A helical minibinder against a Malassezia RGS domain

A tryptophan in a surface loop is the landmark of this site on an RGS domain-containing protein from Malassezia. Around it lie helices and a second loop that mixes acidic and hydrophobic side chains. The binder is a three-helix miniprotein of 73 residues. All structures and binding effects described here come from computation, not measurement.

Target sequence: MAVATAKQRLPTLLEVLQGKSGAPLHYESFYEYLQLSWNEDAVEFWAEAQRHEKLCVQYITQQGQMRATPRFLQVNHLELINNAEQVYRRYLLSGDHEVLFPHDVRIQIPTQPVPSGTELLHMFEAPKNYIFTRLEADIYPAFLQDHAFL

Starting binder: SEILEEVAMTYEKYPELRQEYKDLIYNTDVDELDEEEKEEYYEERSEMQEQLFELREFLQENLKELKEYLKNN

Predicted complex (target, then binder):
Amino acid sequence: MAVATAKQRLPTLLEVLQGKSGAPLHYESFYEYLQLSWNEDAVEFWAEAQRHEKLCVQYITQQGQMRATPRFLQVNHLELINNAEQVYRRYLLSGDHEVLFPHDVRIQIPTQPVPSGTELLHMFEAPKNYIFTRLEADIYPAFLQDHAFL
Amino acid sequence: SEILEEVAMTYEKYPELRQEYKDLIYNTDVDELDEEEKEEYYEERSEMQEQLFELREFLQENLKELKEYLKNN
């Protein structure tokens, strides 16, 4: 009954979430596993928050570049604000796709009338990290246990 | 078993409570409430949110039994 080779071939949770692992331990299988307990919205939020953070980093980098015009930066800034609002409304306000958090896990609410790229970058950091930590602690080990012997 | 029975009850309760939660929010015009009514609304909303969170956490912690329940039902 020994399966002698599996332990060094197991992907990390991050590799699975980024689509860098193959069947049967790939994103699609993990997503279906999350659906069993209504956790698929959490991983969707994680992905959208990560994408938002990448866009924020790109914007902040562009601010330091001389070739970026003020108008181009203003347009990109507005797109970040709109993206943050869409993620917030879909996953953090009450509704069909609301991700549930304990009350001590909160977004970093911007303090400025027009939030900076840095404020937008960190806005979803705490809930995104909470989701990853919870998945890694309980659900992902169970997923591996159920699928690694196939 | 006792855990499998509790998992089944939790799995059946979650979507009912989730719908009640959504109904409370979508059917309440907060702008038409006085201050006492607002306080009661947000208290009820917070209690339902906490209950939903706890039910989902229980299913997360008992995925083996949940998977077994779903295979047999």
């Amino acid at each position: 009954m020994a399966v002698a080779t599996a332990k060094q071939r197991l992907p990390t949770l991050l590799e699975v979430l980024q689509g860098k692992s193959g069947a049967p331990l790939h994103y699609e299988s993990f997503y279906e596993y999350l659906q069993l307990s209504w956790n698929e919205d959490a991983v969707e939020f994680w992905a959208e928050a990560q994408r938002h953070e990448k866009l924020c980093v790109q914007y902040i980098t562009q601010q330091g570049q001389m070739r970026a015009t003020p108008r181009f930066l203003q347009v990109n800034h507005l797109e970040l604000i709109n993206n943050a609002e869409q993620v917030y409304r879909r996953y953090l306000l009450s509704g069909d796709h609301e991700v549930l958090f304990p009350h001590d896990v909160r977004i970093q609410i911007p303090t400025q009338p027009v939030p900076s790229g840095t404020e937008l970058l960190h806005m979803f950091e705490a809930p995104k990290n909470y989701i990853f930590t919870r998945l890694e602690a309980d659900i992902y080990p169970a997923f591996l246990q159920d699928h690694a012997f196939l | 078993s006792e855990i499998l029975e509790e998992v089944a009850m939790t799995y059946e309760k979650y979507p009912e409570l989730r719908q009640e939660y959504k109904d409370l929010i979508y059917n309440t015009d907060v702008d038409e409430l006085d201050e006492e009514e607002k306080e009661e609304y947000y208290e009820e909303r917070s209690e339902m949110q906490e209950q939903l969170f706890e039910l989902r956490e229980f299913l997360q912690e008992n995925l083996k039994e949940l998977k077994e329940y779903l295979k047999n039902n």

At the start, the binder's Y11, Y14, P15 and L59 surround that tryptophan, W38. The binder's first two helices also meet the target loop from S94 to P102, while its third lies against target Y33, L36 and I139. Each design is made from the baseline, the best binder so far, and compared with it.

1. Given L to F at position 59, Q to E at position 60 and L to M at position 63, the binder will likely bind the target no differently. In helix 2, F59 keeps target W38 and adds S37, while E60 trades packing against N39 and I139 for a hydrogen bond to N39 and a salt bridge with R134. In helix 3, M63 loses the leucine's contact with Y33 and I139. Gains and losses may cancel, and the starting baseline stays.

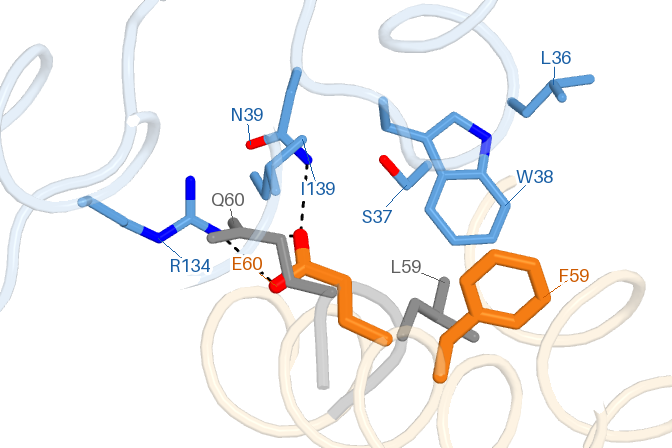
Q to E at position 60 and L to F at position 59 near target S37, W38, N39, R134 and I139, with old side chains gray, new ones orange and target residues blue. Throughout, dashed lines are the polar contacts of just the one model drawn; the text counts only contacts that most of the models share.

2. With P to A at position 15 and L to K at position 66, the complex is predicted to form far less readily. The proline of helix 1 rests against target W38, and the leucine of helix 3 against L36 and S37. Shrinking one and charging the other could weaken both patches, but the variant cannot be placed reliably, and neither swap can be singled out. Both are dropped.

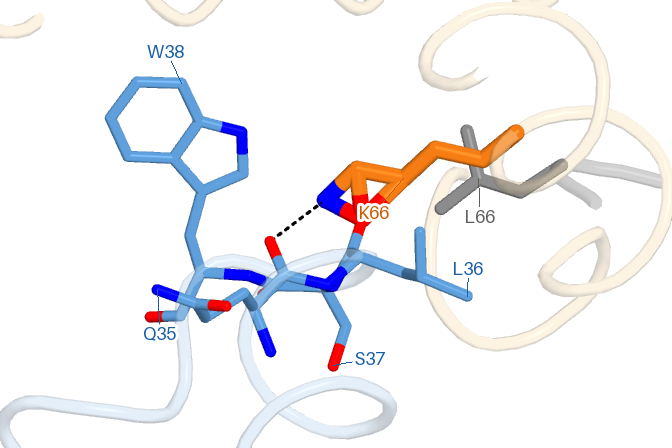
L to K at position 66, beside target Q35, L36, S37 and W38.

3. Benchmarked against the baseline, the variant with L to V at position 66 ranks about equally for predicted binding. Valine still touches target L36 but no longer reaches S37, and binder L63 and L70 lose contact with I139 and L36, respectively. A smaller hydrophobic group seems sufficient here, though it brings no advantage, and leucine stays.

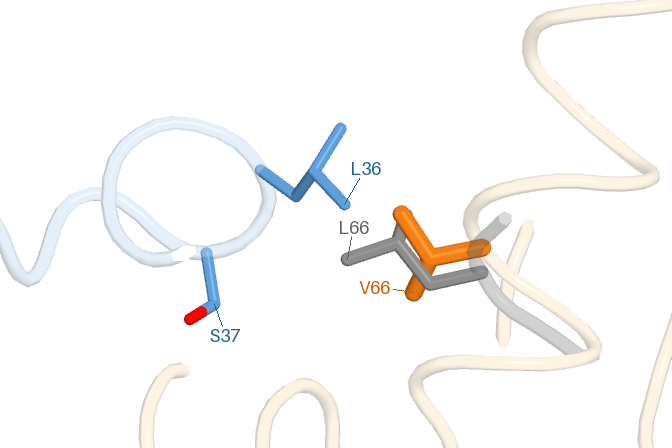
L to V at position 66, beside target L36 and S37.

4. There is reason to expect that R to T at position 45 makes binding weaker. The arginine extends from helix 2 to hydrogen-bond with target S94. Threonine is probably too short to span that gap, although the variant's placement is too uncertain to confirm this. Arginine is retained.

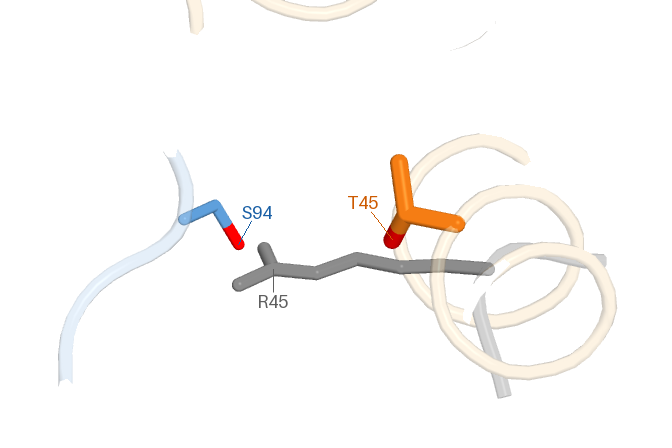
R to T at position 45, with target S94.

5. If F to Y at position 53 is made, the binder is predicted to bind about equally well. Either ring lies against target L100, F101 and P102, a hydrophobic stretch well suited to a broad aromatic face. The added hydroxyl finds no hydrogen-bond partner on the target, and the baseline keeps phenylalanine.

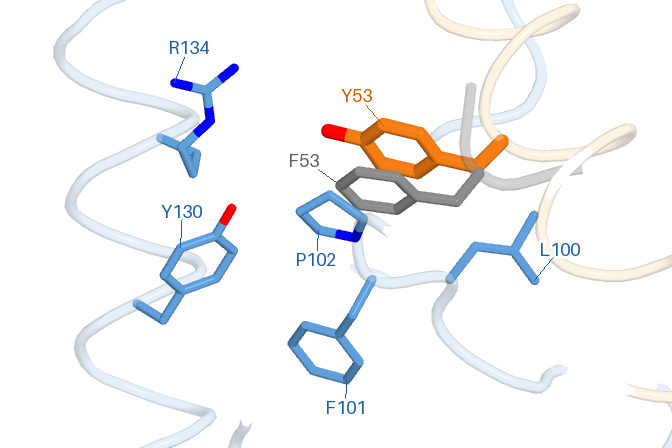
F to Y at position 53, among target L100, F101, P102, Y130 and R134.

6. Given L to F at position 70, the binder will likely bind the target worse. This leucine, near the end of helix 3, touches target L36. A larger, stiffer ring may fit poorly there, but with no dependable model of the complex that remains a guess. The swap is discarded.

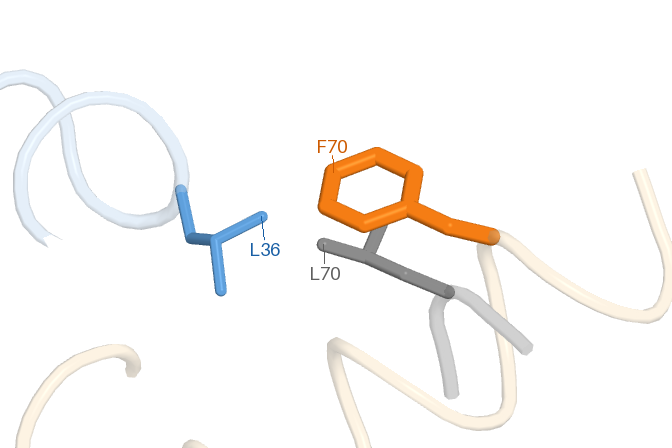
L to F at position 70, with target L36.

7. If the binder undergoes M to E at position 9 and Q to H at position 49, its complex is expected to form more readily. Position 9, in helix 1, has no lasting target contact in either form. In helix 2, Q49 only grazes target E98 and L100, whereas H49 sits against L100 and hydrogen-bonds to the backbone of F101. A flat ring with polar nitrogens suits such a surface, making histidine the plausible contributor, though it is not tested alone. Both swaps enter the baseline.

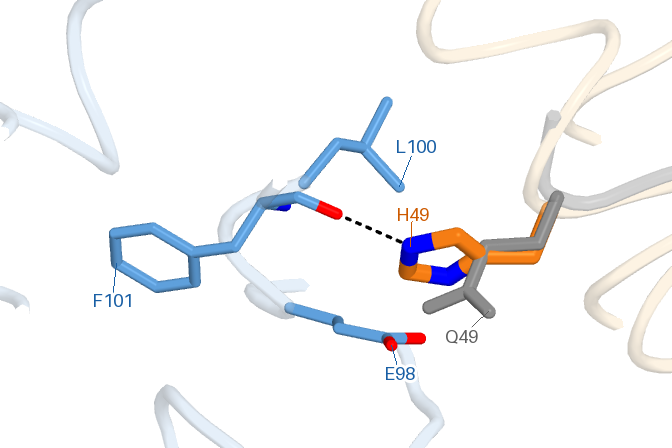
Q to H at position 49, beside target E98, L100 and F101.

8. A variant with R to K at position 45, H to K at position 49 and R to Q at position 56 ranks level with the baseline for predicted binding. K45 preserves the hydrogen bond to target S94. K49 gives up L100 and F101 for a salt bridge with E98. Q56 leaves L100, keeps the arginine's bond to the W38 backbone, and adds bonds to the S37 backbone and N39. These helix 2 swaps may offset one another, and the baseline is unchanged.

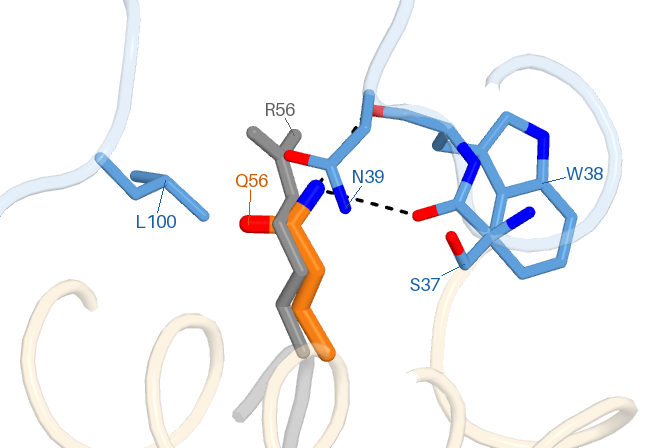
R to Q at position 56, among target S37, W38, N39 and L100.

9. Together, Y to W at position 26 and Q to H at position 60 are expected to make binding weaker. In the baseline, Y26 of helix 1 touches target G95 and hydrogen-bonds to the D96 backbone, while Q60 bonds to N39 and lies against I139. Either new ring might crowd its surroundings, but the modelled arrangement is too doubtful to say which. Neither is kept.

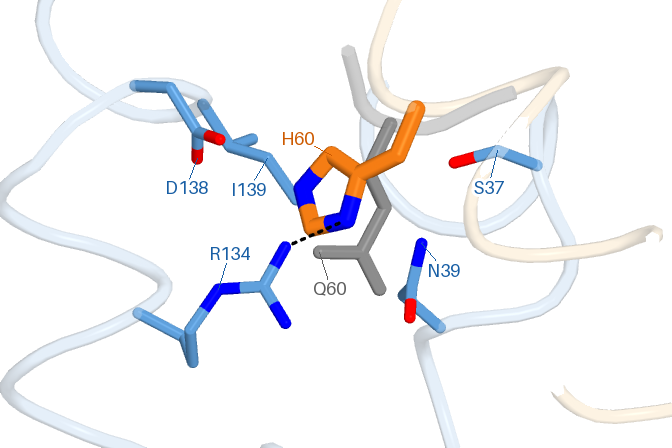
Q to H at position 60, among target S37, N39, R134, D138 and I139.

10. If Y to H at position 26 is made, the binder should bind about as well, according to the prediction. Histidine loses the steady contacts with target G95 and D96, and binder R18 loses its bond to the G95 backbone. These interactions therefore seem dispensable, which hints that simply losing them does not explain design 9. Tyrosine stays.

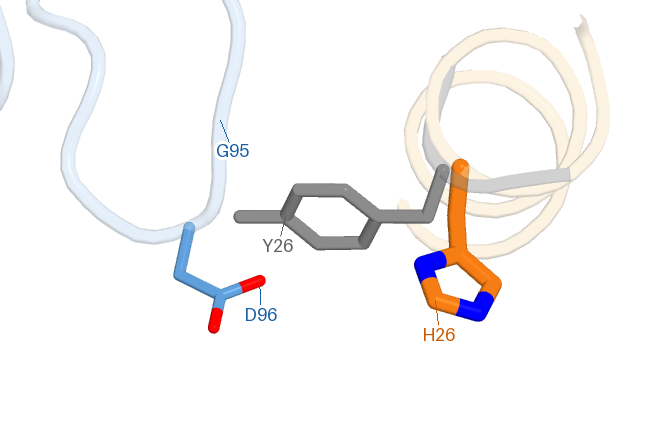
Y to H at position 26, beside target G95 and D96.

11. Given R to Q at position 56 alone, the binder will likely bind the target better. The arginine bonds to the backbone of target W38 and touches N39 and L100. Glutamine lets go of L100 but bonds to the backbones of both S37 and W38, still lying against N39. Its compact amide, both donor and acceptor, appears to match this loop more closely. The swap joins the baseline, and its gain suggests that the lysines in design 8, one or both, carry a cost.

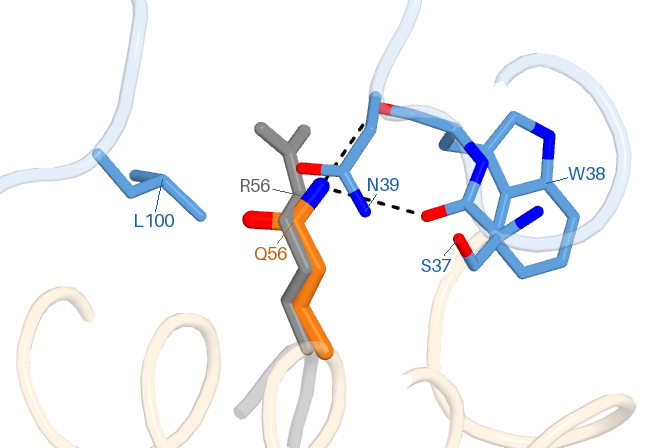
R to Q at position 56, with target S37, W38, N39 and L100.

12. With R to Y at position 18, the complex is predicted to form less readily. The arginine of helix 1 hydrogen-bonds to the backbone of target E98, and tyrosine bonds to that of G95 instead. This exchange does not by itself explain the decline, but losing a positive charge near acidic D96 and E98 might. Arginine remains.

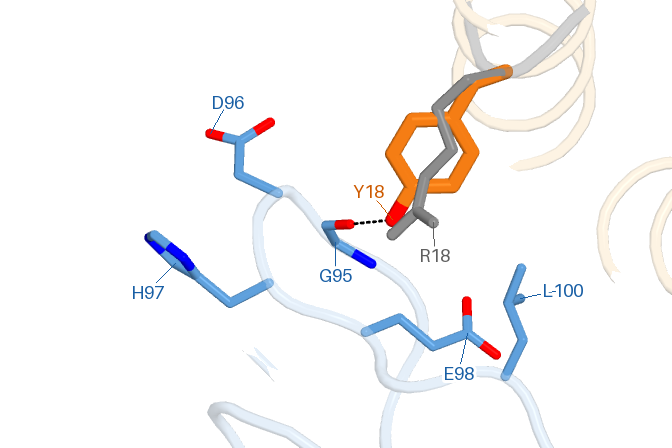
R to Y at position 18, beside target G95, D96, H97, E98 and L100.

13. Set against the baseline, a variant with K to S at position 22, Q to T at position 56 and K to F at position 67 ranks far lower for predicted binding. S22 has only a hydrogen bond to target D96 where lysine has a salt bridge. T56 loses the bonds to the S37 and W38 backbones and merely brushes L100 and R134. F67 lies against Y33 and L36 but forfeits the salt bridge with D146. Polar anchors weaken on all three helices at once, so the blame cannot be apportioned. All are rejected.

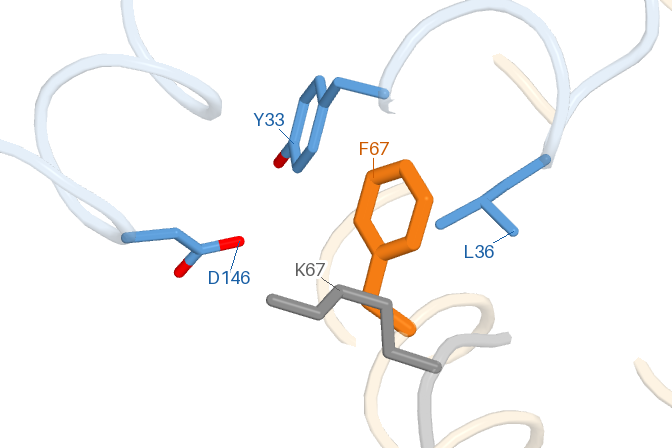
K to F at position 67, near target Y33, L36 and D146.

14. There is reason to expect that Q to N at position 60 makes binding stronger. Asparagine keeps the hydrogen bond to target N39 and the contact with I139, and adds a bond to S37, which binder L59 now touches as well. The shorter amide seems to fit more snugly than the longer glutamine or glutamate, or the histidine ring. It enters the baseline, even though binder E61 now sits near the like-charged target D138.

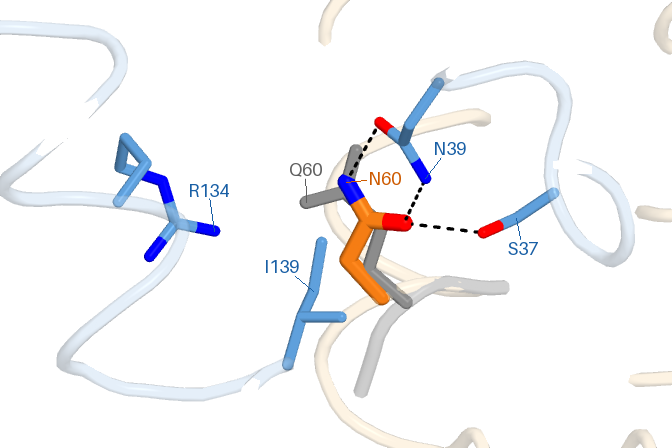
Q to N at position 60, among target S37, N39, R134 and I139.

15. If A to G at position 8, E to Q at position 57 and K to L at position 64 are made, the binder is predicted to bind better. Position 8 has no regular target contact before or after, and Q57 gives up a salt bridge with target R134. In helix 3, K64 scarcely reaches Q145, whereas L64 settles against A142 and Q145. Covering a small nonpolar patch on the target helix is a plausible source of the gain, though no swap is isolated. All three are carried forward.

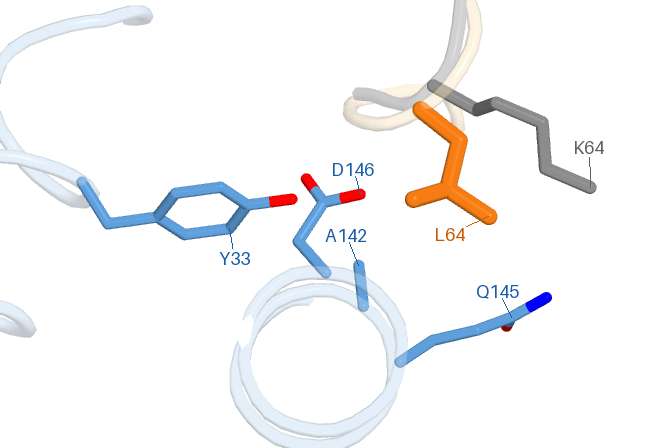
K to L at position 64, near target Y33, A142, Q145 and D146.

16. Given K to R at position 22, E to R at position 61 and L to I at position 66, the binder will likely bind no differently. R22 bonds to the backbone of target D96 in place of the salt bridge. R61 removes the like-charge pairing with D138 but hardly engages it, and I66 only skims L36. Relief of repulsion may be balanced by looser contacts, and the baseline stands.

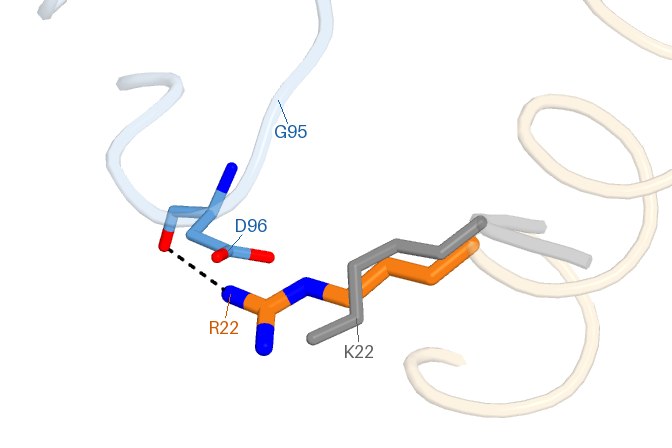
K to R at position 22, beside target G95 and D96.

17. If the binder undergoes Y to F at position 11, Y to S at position 14 and F to M at position 53, its complex is expected to form less readily. F11 and S14 still touch target W38, but serine loses L100. M53 keeps the same partners, L100, F101 and P102, while binder Q56 and N60 lose their bonds to W38 and S37, respectively. Removing the rings at 14 and 53 may loosen the fit, though the separate effects are unknown. None is kept.

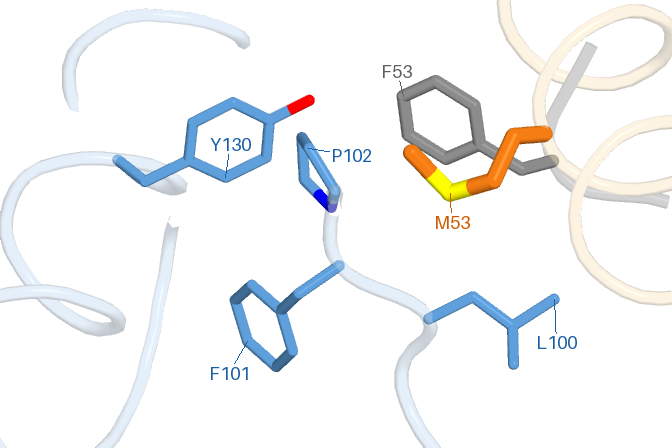
F to M at position 53, among target L100, F101, P102 and Y130.

The best binder overall is design 15, whose predicted binding is far better than that of the start and whose interface is modelled with confidence. It carries G8, E9, H49, Q56, Q57, N60 and L64.

Final binder: SEILEEVGETYEKYPELRQEYKDLIYNTDVDELDEEEKEEYYEERSEMHEQLFELQQFLNENLLELKEYLKNN

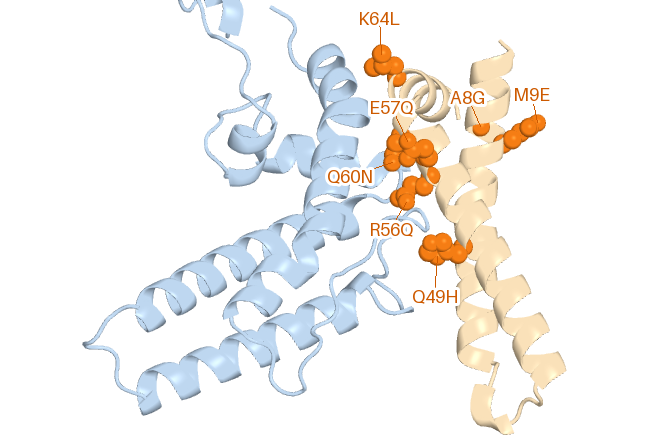
The whole final complex, with the target pale blue, the binder pale orange and the side chains that differ from the start as orange spheres.

For this target, the predictions favor enclosing W38 with binder Y11, Y14, P15 and L59, and meeting the S37 to N39 stretch with compact amides. Glutamine at position 56 and asparagine at position 60 are the best-supported gains, since each is tested alone. The target's L100 to P102 patch accepts phenylalanine or tyrosine at position 53, with histidine at 49 a likely help. Its S94 to E98 segment appears to suit long, basic side chains at binder positions 18, 22 and 45. Along helix 3, the preferred binder has aliphatic residues at 63, 64 and 66, and a lysine at 67 facing target D146.

The predictions disfavor tyrosine at binder position 18, threonine at 45 and phenylalanine at 70. On weaker evidence, from combined swaps, they also argue against shrinking residues 14, 15 or 56, placing a ring at 60, putting a charge at 66, or giving up the positive charges at 22 and 67.